A binder for this site on the DUF2591 domain-containing protein faces a mixed chemical problem. It has to cover exposed phenylalanines and alanines, satisfy the backbone of a strand edge, and accommodate the charged side chains around them. All structures and binding effects described here are computed, and none has been measured.

Target sequence: MSTDRELLELAAKAINGIYDSGTGCISLDGGIDYEQWEPLDDAGDAFRLAAALQFSVDFENGSVWGAGDLDMTRLGKVSVEQPCFRRAIVEAAAEIGRSMP

Starting minibinder, 93 residues: MRFFKRSELSDSEFAEASEEVWYEMMDELRPLMEKHGISESDLIFGMPVRQDDPLQGRFQVRPAKDDHSEKIDRVVAELKPVIDEYNEEINQN

Co-folded model of the target and the binder:
Amino acid sequence: MSTDRELLELAAKAINGIYDSGTGCISLDGGIDYEQWEPLDDAGDAFRLAAALQFSVDFENGSVWGAGDLDMTRLGKVSVEQPCFRRAIVEAAAEIGRSMP
Amino acid sequence: MRFFKRSELSDSEFAEASEEVWYEMMDELRPLMEKHGISESDLIFGMPVRQDDPLQGRFQVRPAKDDHSEKIDRVVAELKPVIDEYNEEINQN
């Protein structure tokens, strides 16, 4: 089970970003500019992450699908009492980042 | 009442509005699915979140498998008018 810090580092990697866990910021330009980035807590940050990865979101099940891929295993499904679409998006992005060299 | 223009909402406002409408829509769809004995594993629901996707902000449903029974197609066809009504509420402009 990955920590939230590890998930955010991997999710940032999936969109070729650099996550600074000490400040909660991401750089999308190779470390030149950083901006606040909290996709586990901010719906807009989560949606922008999903858009960058071309996800489709199932809010009720807390799951995420790839664009045009009906056979994609549910990515980012969270084993919690209530689904959270932000966490589903981050976990799906983290799995992509984890698979990157 | 839910006549949101995408251009007038921040990304966070749009995401939260989409989630709220999604749950209202699912409350209407679920009885129809139960009436026909359709489980969640038979269908995929989603809202594409893509910057250049013409369906951005549109709730969608499709059969979970390409090789599915005609019953699934008939249920999808019954759900679509309901889904379209909700899509009109959140995708105006």
């Amino acid at each position: 089970m990955s920590t939230d810090r590890e998930l955010l580092e991997l999710a940032a990697k999936a969109i070729n970003g650099i996550y600074d866990s000490g400040t909660g910021c991401i750089s999308l330009d190779g470390g030149i500019d950083y901006e606040q980035w909290e996709p586990l807590d901010d719906a807009g940050d989560a949606f922008r992450l999903a858009a960058a990865l071309q996800f489709s979101v199932d809010f009720e099940n807390g799951s995420v699908w790839g664009a045009g891929d009906l056979d994609m295993t549910r990515l980012g499904k969270v084993s919690v009492e209530q689904p959270c679409f932000r966490r589903a998006i981050v976990e799906a992005a983290a799995e992509i980042g984890r698979s990157m060299p | 009442m839910r006549f949101f223009k995408r251009s007038e909402l921040s990304d966070s406002e749009f995401a939260e509005a989409s989630e709220e409408v999604w749950y209202e829509m699912m409350d209407e769809l679920r009885p129809l699915m139960e009436k026909h004995g359709i489980s969640e594993s038979d269908l995929i629901f989603g809202m594409p979140v893509r910057q250049d996707d013409p369906l951005q902000g549109r709730f969608q449903v499709r059969p979970a498998k390409d090789d599915h029974s005609e019953k699934i197609d008939r249920v999808v066809a019954e759900l679509k008018p309901v889904i379209d009504e909700y899509n009109e509420e959140i995708n105006q402009n």

The binder's first helix lies across the target's F47 and F59, while its first strand pairs with the target's backbone at F55 and V57. Each design makes substitutions in the template, the best binder so far, which is initially the starting sequence.

## Design 1: E19Q

E19Q is predicted to diminish binding sharply. In the template, E19 on the first helix packs against the target's F59 and F85. Glutamine has nearly the same shape, yet the design finds no reliable binding position. The charge may matter, although these contacts do not show why.

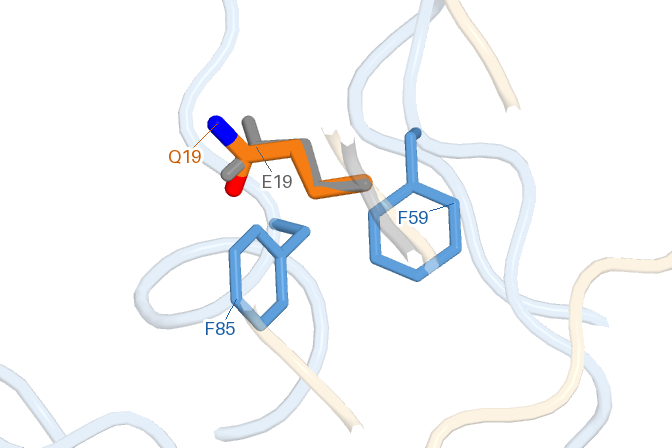
E19Q overlaid on the template's pose, with the old side chain gray, the new one orange, and target residues F59 and F85 blue. In every panel, a dashed line is a polar contact in that particular model; the description keeps to bonds found in a majority of the models.

## Design 2: R30E and F45Y

Together, R30E and F45Y greatly diminish predicted binding. Helix residue R30 forms a salt bridge with the target's E60, and strand residue F45 grazes the target's D58 and W65. The new complex is uncertain. Turning an attraction into a likely repulsion is a plausible cause, but the tyrosine may contribute.

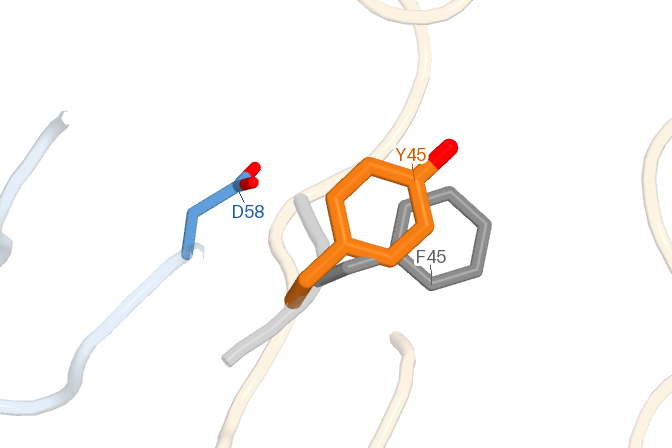
F45Y overlaid on the template's pose, beside target residue D58.

## Design 3: S18A and R50M

Pairing S18A with R50M is expected to diminish binding severely. The binder's S18 rests on the target's F59, and its R50, on the first strand, lies against the target's Q54. Both substitutions remove polar groups, and the binder no longer docks convincingly. Either could be responsible.

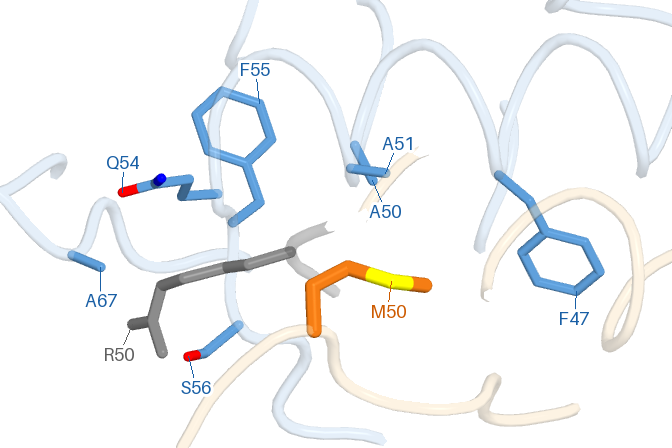
R50M with nearby target residues, including Q54, F55 and S56.

## Design 4: V49I

V49I is predicted to boost binding. Like valine, isoleucine at this strand position packs against the target's F47, A50 and A51 and makes a backbone hydrogen bond with its F55. It keeps the branched shape that suits a strand, and its extra carbon probably fills the nonpolar patch better. The gain comes despite a lost hydrogen bond between binder E40 and target N61. This design becomes the template.

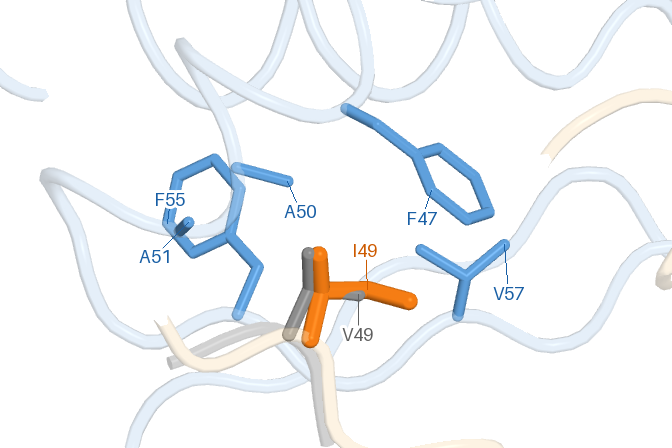
V49I among target residues F47, A50, A51, F55 and V57.

## Design 5: I49V and Q51L

With I49V and Q51L, predicted binding diminishes steeply. In the template, I49 covers the nonpolar patch and loop residue Q51 touches the target's A51; the new design has no dependable placement. Restoring valine only undoes the previous gain, so the larger loss suggests that leucine adds a cost of its own.

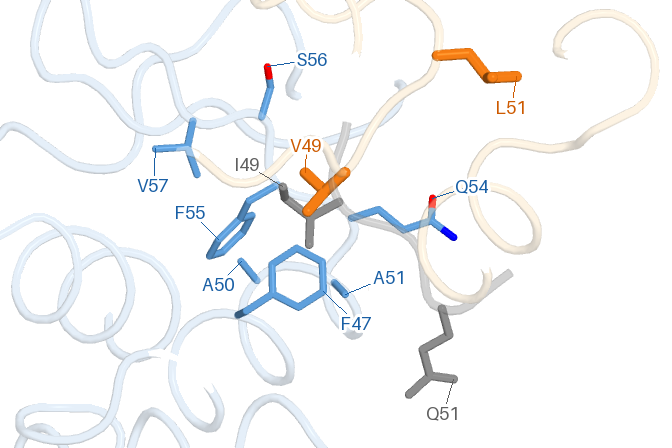
I49V and Q51L near target residues including F47, A50, A51 and Q54.

## Design 6: Y23R and M47S

Y23R with M47S is predicted to diminish binding greatly. Helix residue Y23 hydrogen bonds to the backbone of target F59 and leans on target E60, while strand residue M47 packs against the target's F47 and F59. No credible complex emerges after the change. Serine is probably too short to cover those rings, and arginine may be a poor replacement for the rigid tyrosine.

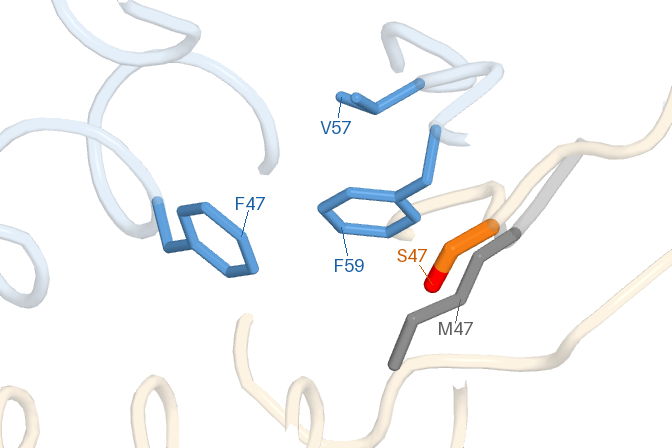
M47S beside target residues F47, V57 and F59.

## Design 7: E40S

E40S diminishes predicted binding. Loop residue E40 sits near the target's E60, so removing a like charge might seem helpful. Serine, however, makes no lasting target contact. Elsewhere, binder W22 gains contact with target E60, while binder S18 and M47 lose their packing on target F59 and F47, respectively. A small shift of the interface may outweigh any relief from repulsion.

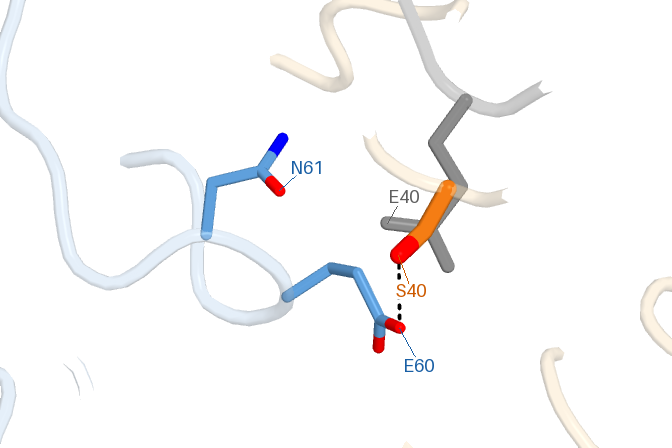
E40S near target residues E60 and N61.

## Design 8: S18M and I49V

The combination of S18M and I49V is expected to diminish binding. Methionine touches the target's F59 as serine does, and valine keeps the same partners as isoleucine. The return to valine could account for the loss by itself, so the longer side chain at position 18 shows no clear benefit.

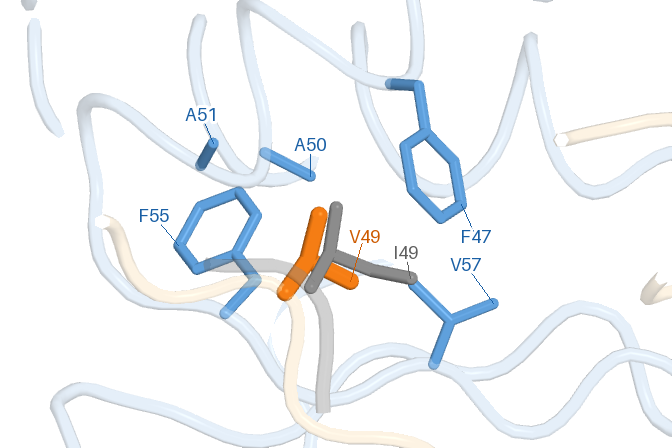
I49V among target residues F47, A50, A51, F55 and V57.

## Design 9: E19H

Predicted binding diminishes sharply with E19H. Glutamate's flexible chain lies against the target's F59 and F85, whereas histidine leaves the binder's position unresolved. Its mostly neutral ring changes both shape and charge, and either change might disturb the fit.

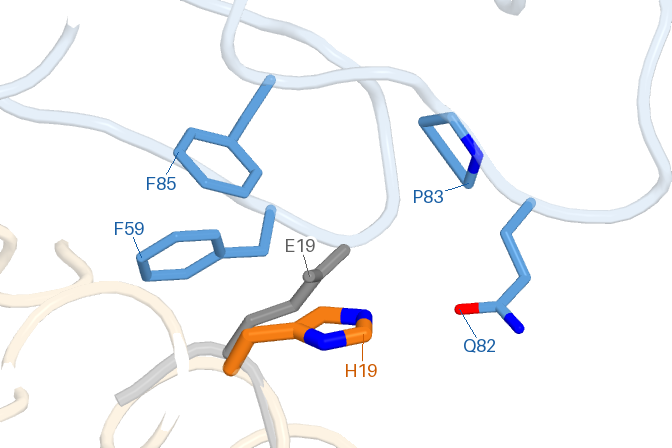
E19H overlaid on the template's pose, with target residues F59, Q82, P83 and F85.

## Design 10: F14Y and A15Q

F14Y and A15Q together are predicted to diminish binding severely. These helix neighbors both touch the target's F47, and A15 also meets its A43 and F85. The altered binder cannot be placed reliably. Both substitutions add bulk and polarity against a nonpolar surface, which may leave polar groups buried without partners.

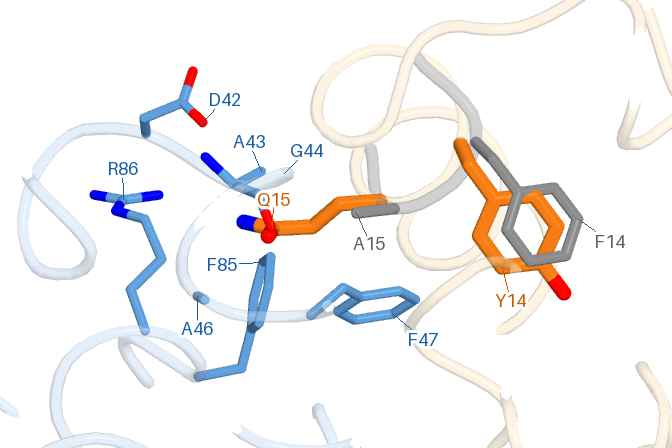
F14Y and A15Q overlaid on the template's pose, near target residues including A43, F47 and F85.

## Design 11: M47H and R62K

Combining M47H with R62K greatly diminishes computed binding. In the template, M47 covers the target's F47 and F59, and R62 on the third strand touches the target's L70. The new arrangement is uncertain. Histidine probably conforms to the rings less well than flexible, nonpolar methionine, though its effect cannot be separated from the lysine's.

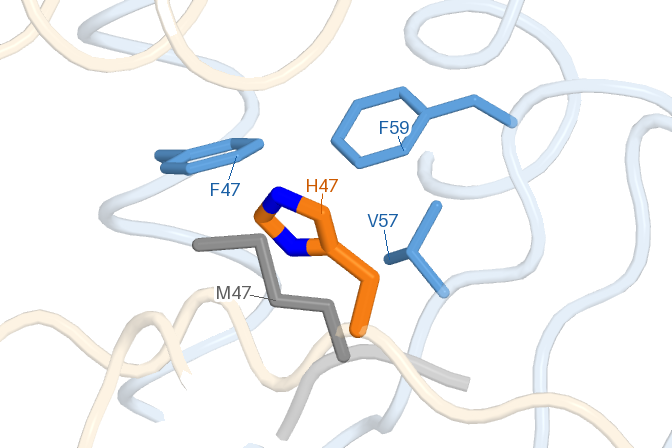
M47H overlaid on the template's pose, with target residues F47, V57 and F59.

## Design 12: E40P and I49V

E40P plus I49V is expected to diminish binding steeply. The pair removes the charge near target E60 and trims the side chain on target F47, A50 and A51, leaving no well-defined complex. The loss exceeds that from valine alone, perhaps because proline restricts the loop leading into the binder's first strand.

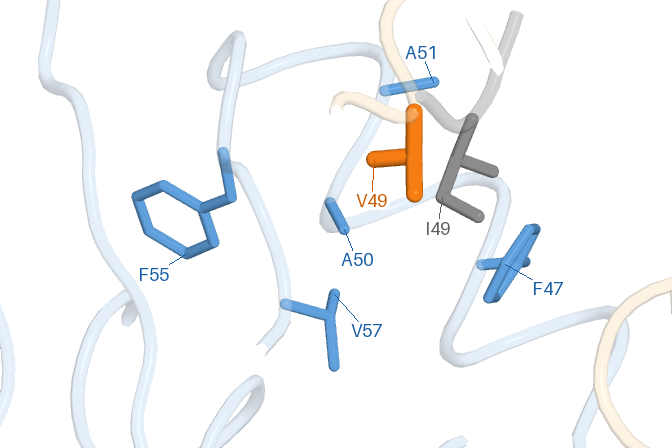
I49V beside target residues F47, A50, A51, F55 and V57.

## Design 13: E16F and W22F

With E16F and W22F, binding is predicted to diminish greatly. On the template's helix, E16 only brushes the target's A43, while W22 packs against its D58 and F59. The design does not dock reliably. A smaller ring at position 22 may cover too little, and the phenylalanine at position 16 may be left exposed.

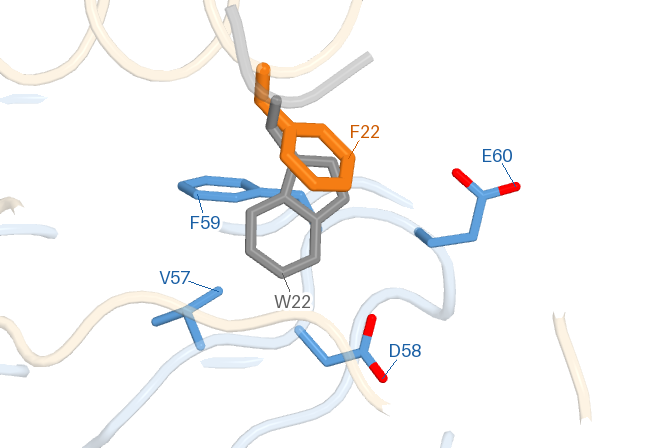
W22F near target residues V57, D58, F59 and E60.

## Design 14: E16D and E19Q

E16D with E19Q sharply diminishes predicted binding. The substitutions alter a glancing contact with target A43 and the packing on target F59 and F85, and the binder's placement becomes doubtful. E19Q alone gives a similar result in design 1, so it may be sufficient here; aspartate at position 16 does not rescue it.

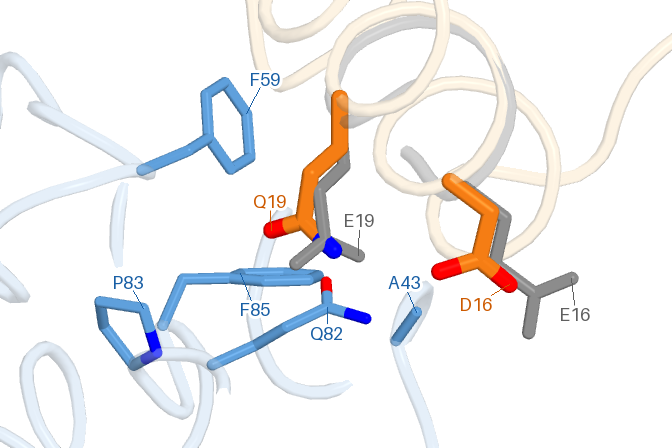
E16D and E19Q overlaid on the template's pose, near target residues including A43, F59 and F85.

## Design 15: E19D and R62K

E19D and R62K are predicted to diminish binding severely. Both keep their charge but shorten a side chain, one facing target F59 and F85 and the other target L70. No trustworthy complex results. Glutamate's reach may matter as well as its charge, although R62K could share the blame.

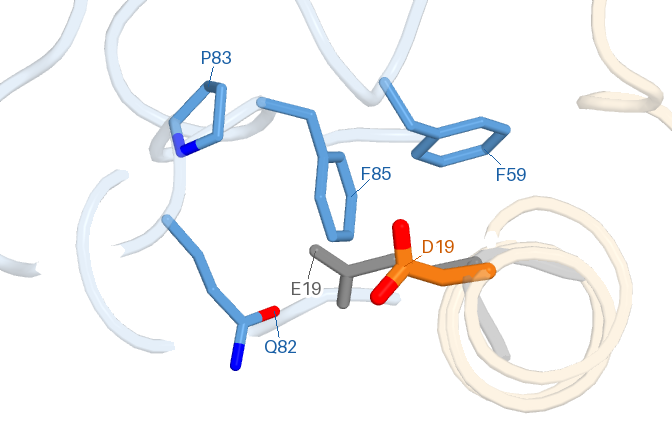
E19D overlaid on the template's pose, with target residues F59, Q82, P83 and F85.

## Design 16: F45I and A64E

Together, F45I and A64E boost predicted binding. Loop residue A64 has no persistent target contact, but glutamate there forms a salt bridge with the target's K77. On the strand, I45 still skims target D58 and no longer reaches target W65.

Elsewhere, binder P48 gains packing on target S56 and binder L55 on target F47 and R48, while binder R50 leaves target Q54. The salt bridge is an appealing explanation, but neither substitution is tested alone. Both join I49 in the new template.

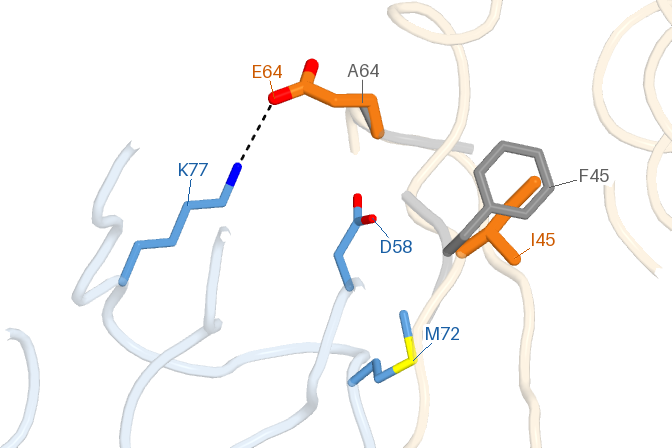
F45I and A64E with target residues D58, M72 and K77.

## Design 17: W22G

W22G is expected to diminish binding greatly. Tryptophan spans the target's D58 and F59, and without it the binder has no settled position. Glycine removes that packing surface and may also destabilize the helix.

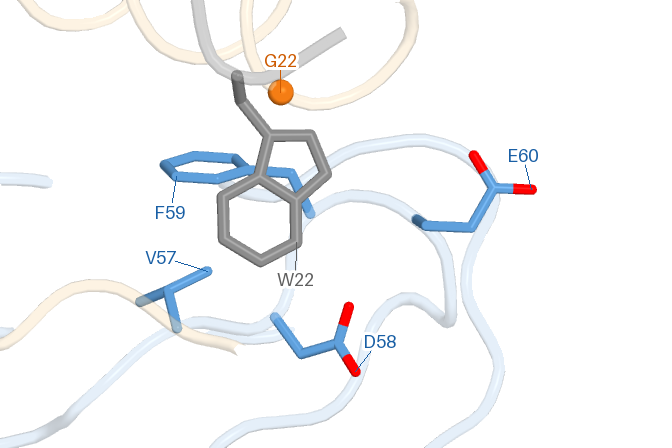
W22G beside target residues V57, D58, F59 and E60.

## Design 18: A15V

A15V steeply diminishes predicted binding. Alanine sits against the target's A43 and F47, and valine also reaches its F59 and F85. Other contacts appear, including binder D11 with target F47 and binder I49 with target V57. However, binder S12 loses its hydrogen bond to target D42, and binder S18 and M47 both come off target F47. The branched side chain may act as a wedge, touching more residues while spoiling the surrounding fit.

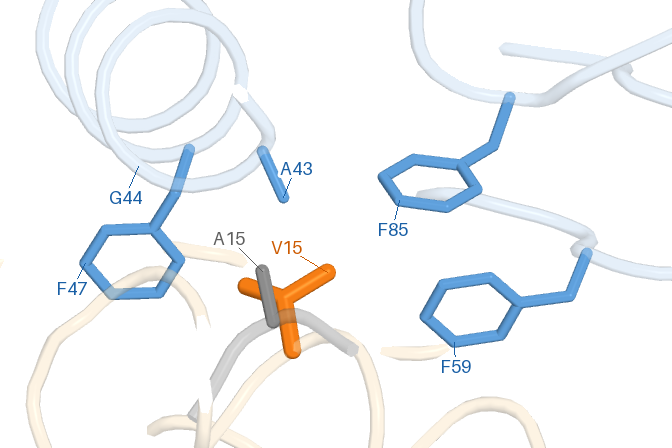
A15V among target residues A43, G44, F47, F59 and F85.

## What the target asks of a binder

Design 16 is the best overall. It carries F45I, V49I and A64E, which together are predicted to boost binding greatly over the start.

Final sequence: MRFFKRSELSDSEFAEASEEVWYEMMDELRPLMEKHGISESDLIIGMPIRQDDPLQGRFQVRPEKDDHSEKIDRVVAELKPVIDEYNEEINQN

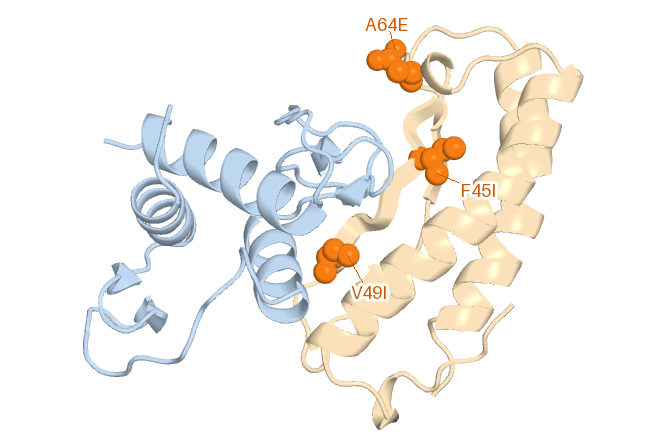
The final complex, with the target pale blue, the binder pale orange, and the side chains changed by F45I, V49I and A64E as orange spheres.

The predictions favor a close fit around the target's F47 and F59. On the binder's helix, that means a small alanine at 15, glutamate at 19 and a broad tryptophan at 22. On the strand that pairs with the target's backbone, isoleucine is preferred to valine at 49. The best design also keeps aromatic F14 and Y23 and flexible, nonpolar M47, although these are only ever changed alongside other residues.

Around that core, the predictions favor complementary charges: binder D11 with target R48, binder R30 with target E60, and binder E64, introduced together with I45, with target K77. They argue against extra bulk at binder position 15, removing the ring at 22, and even close substitutes for glutamate at 19, and more tentatively against polar residues at 47. They also favor keeping binder E40, despite the like charge nearby.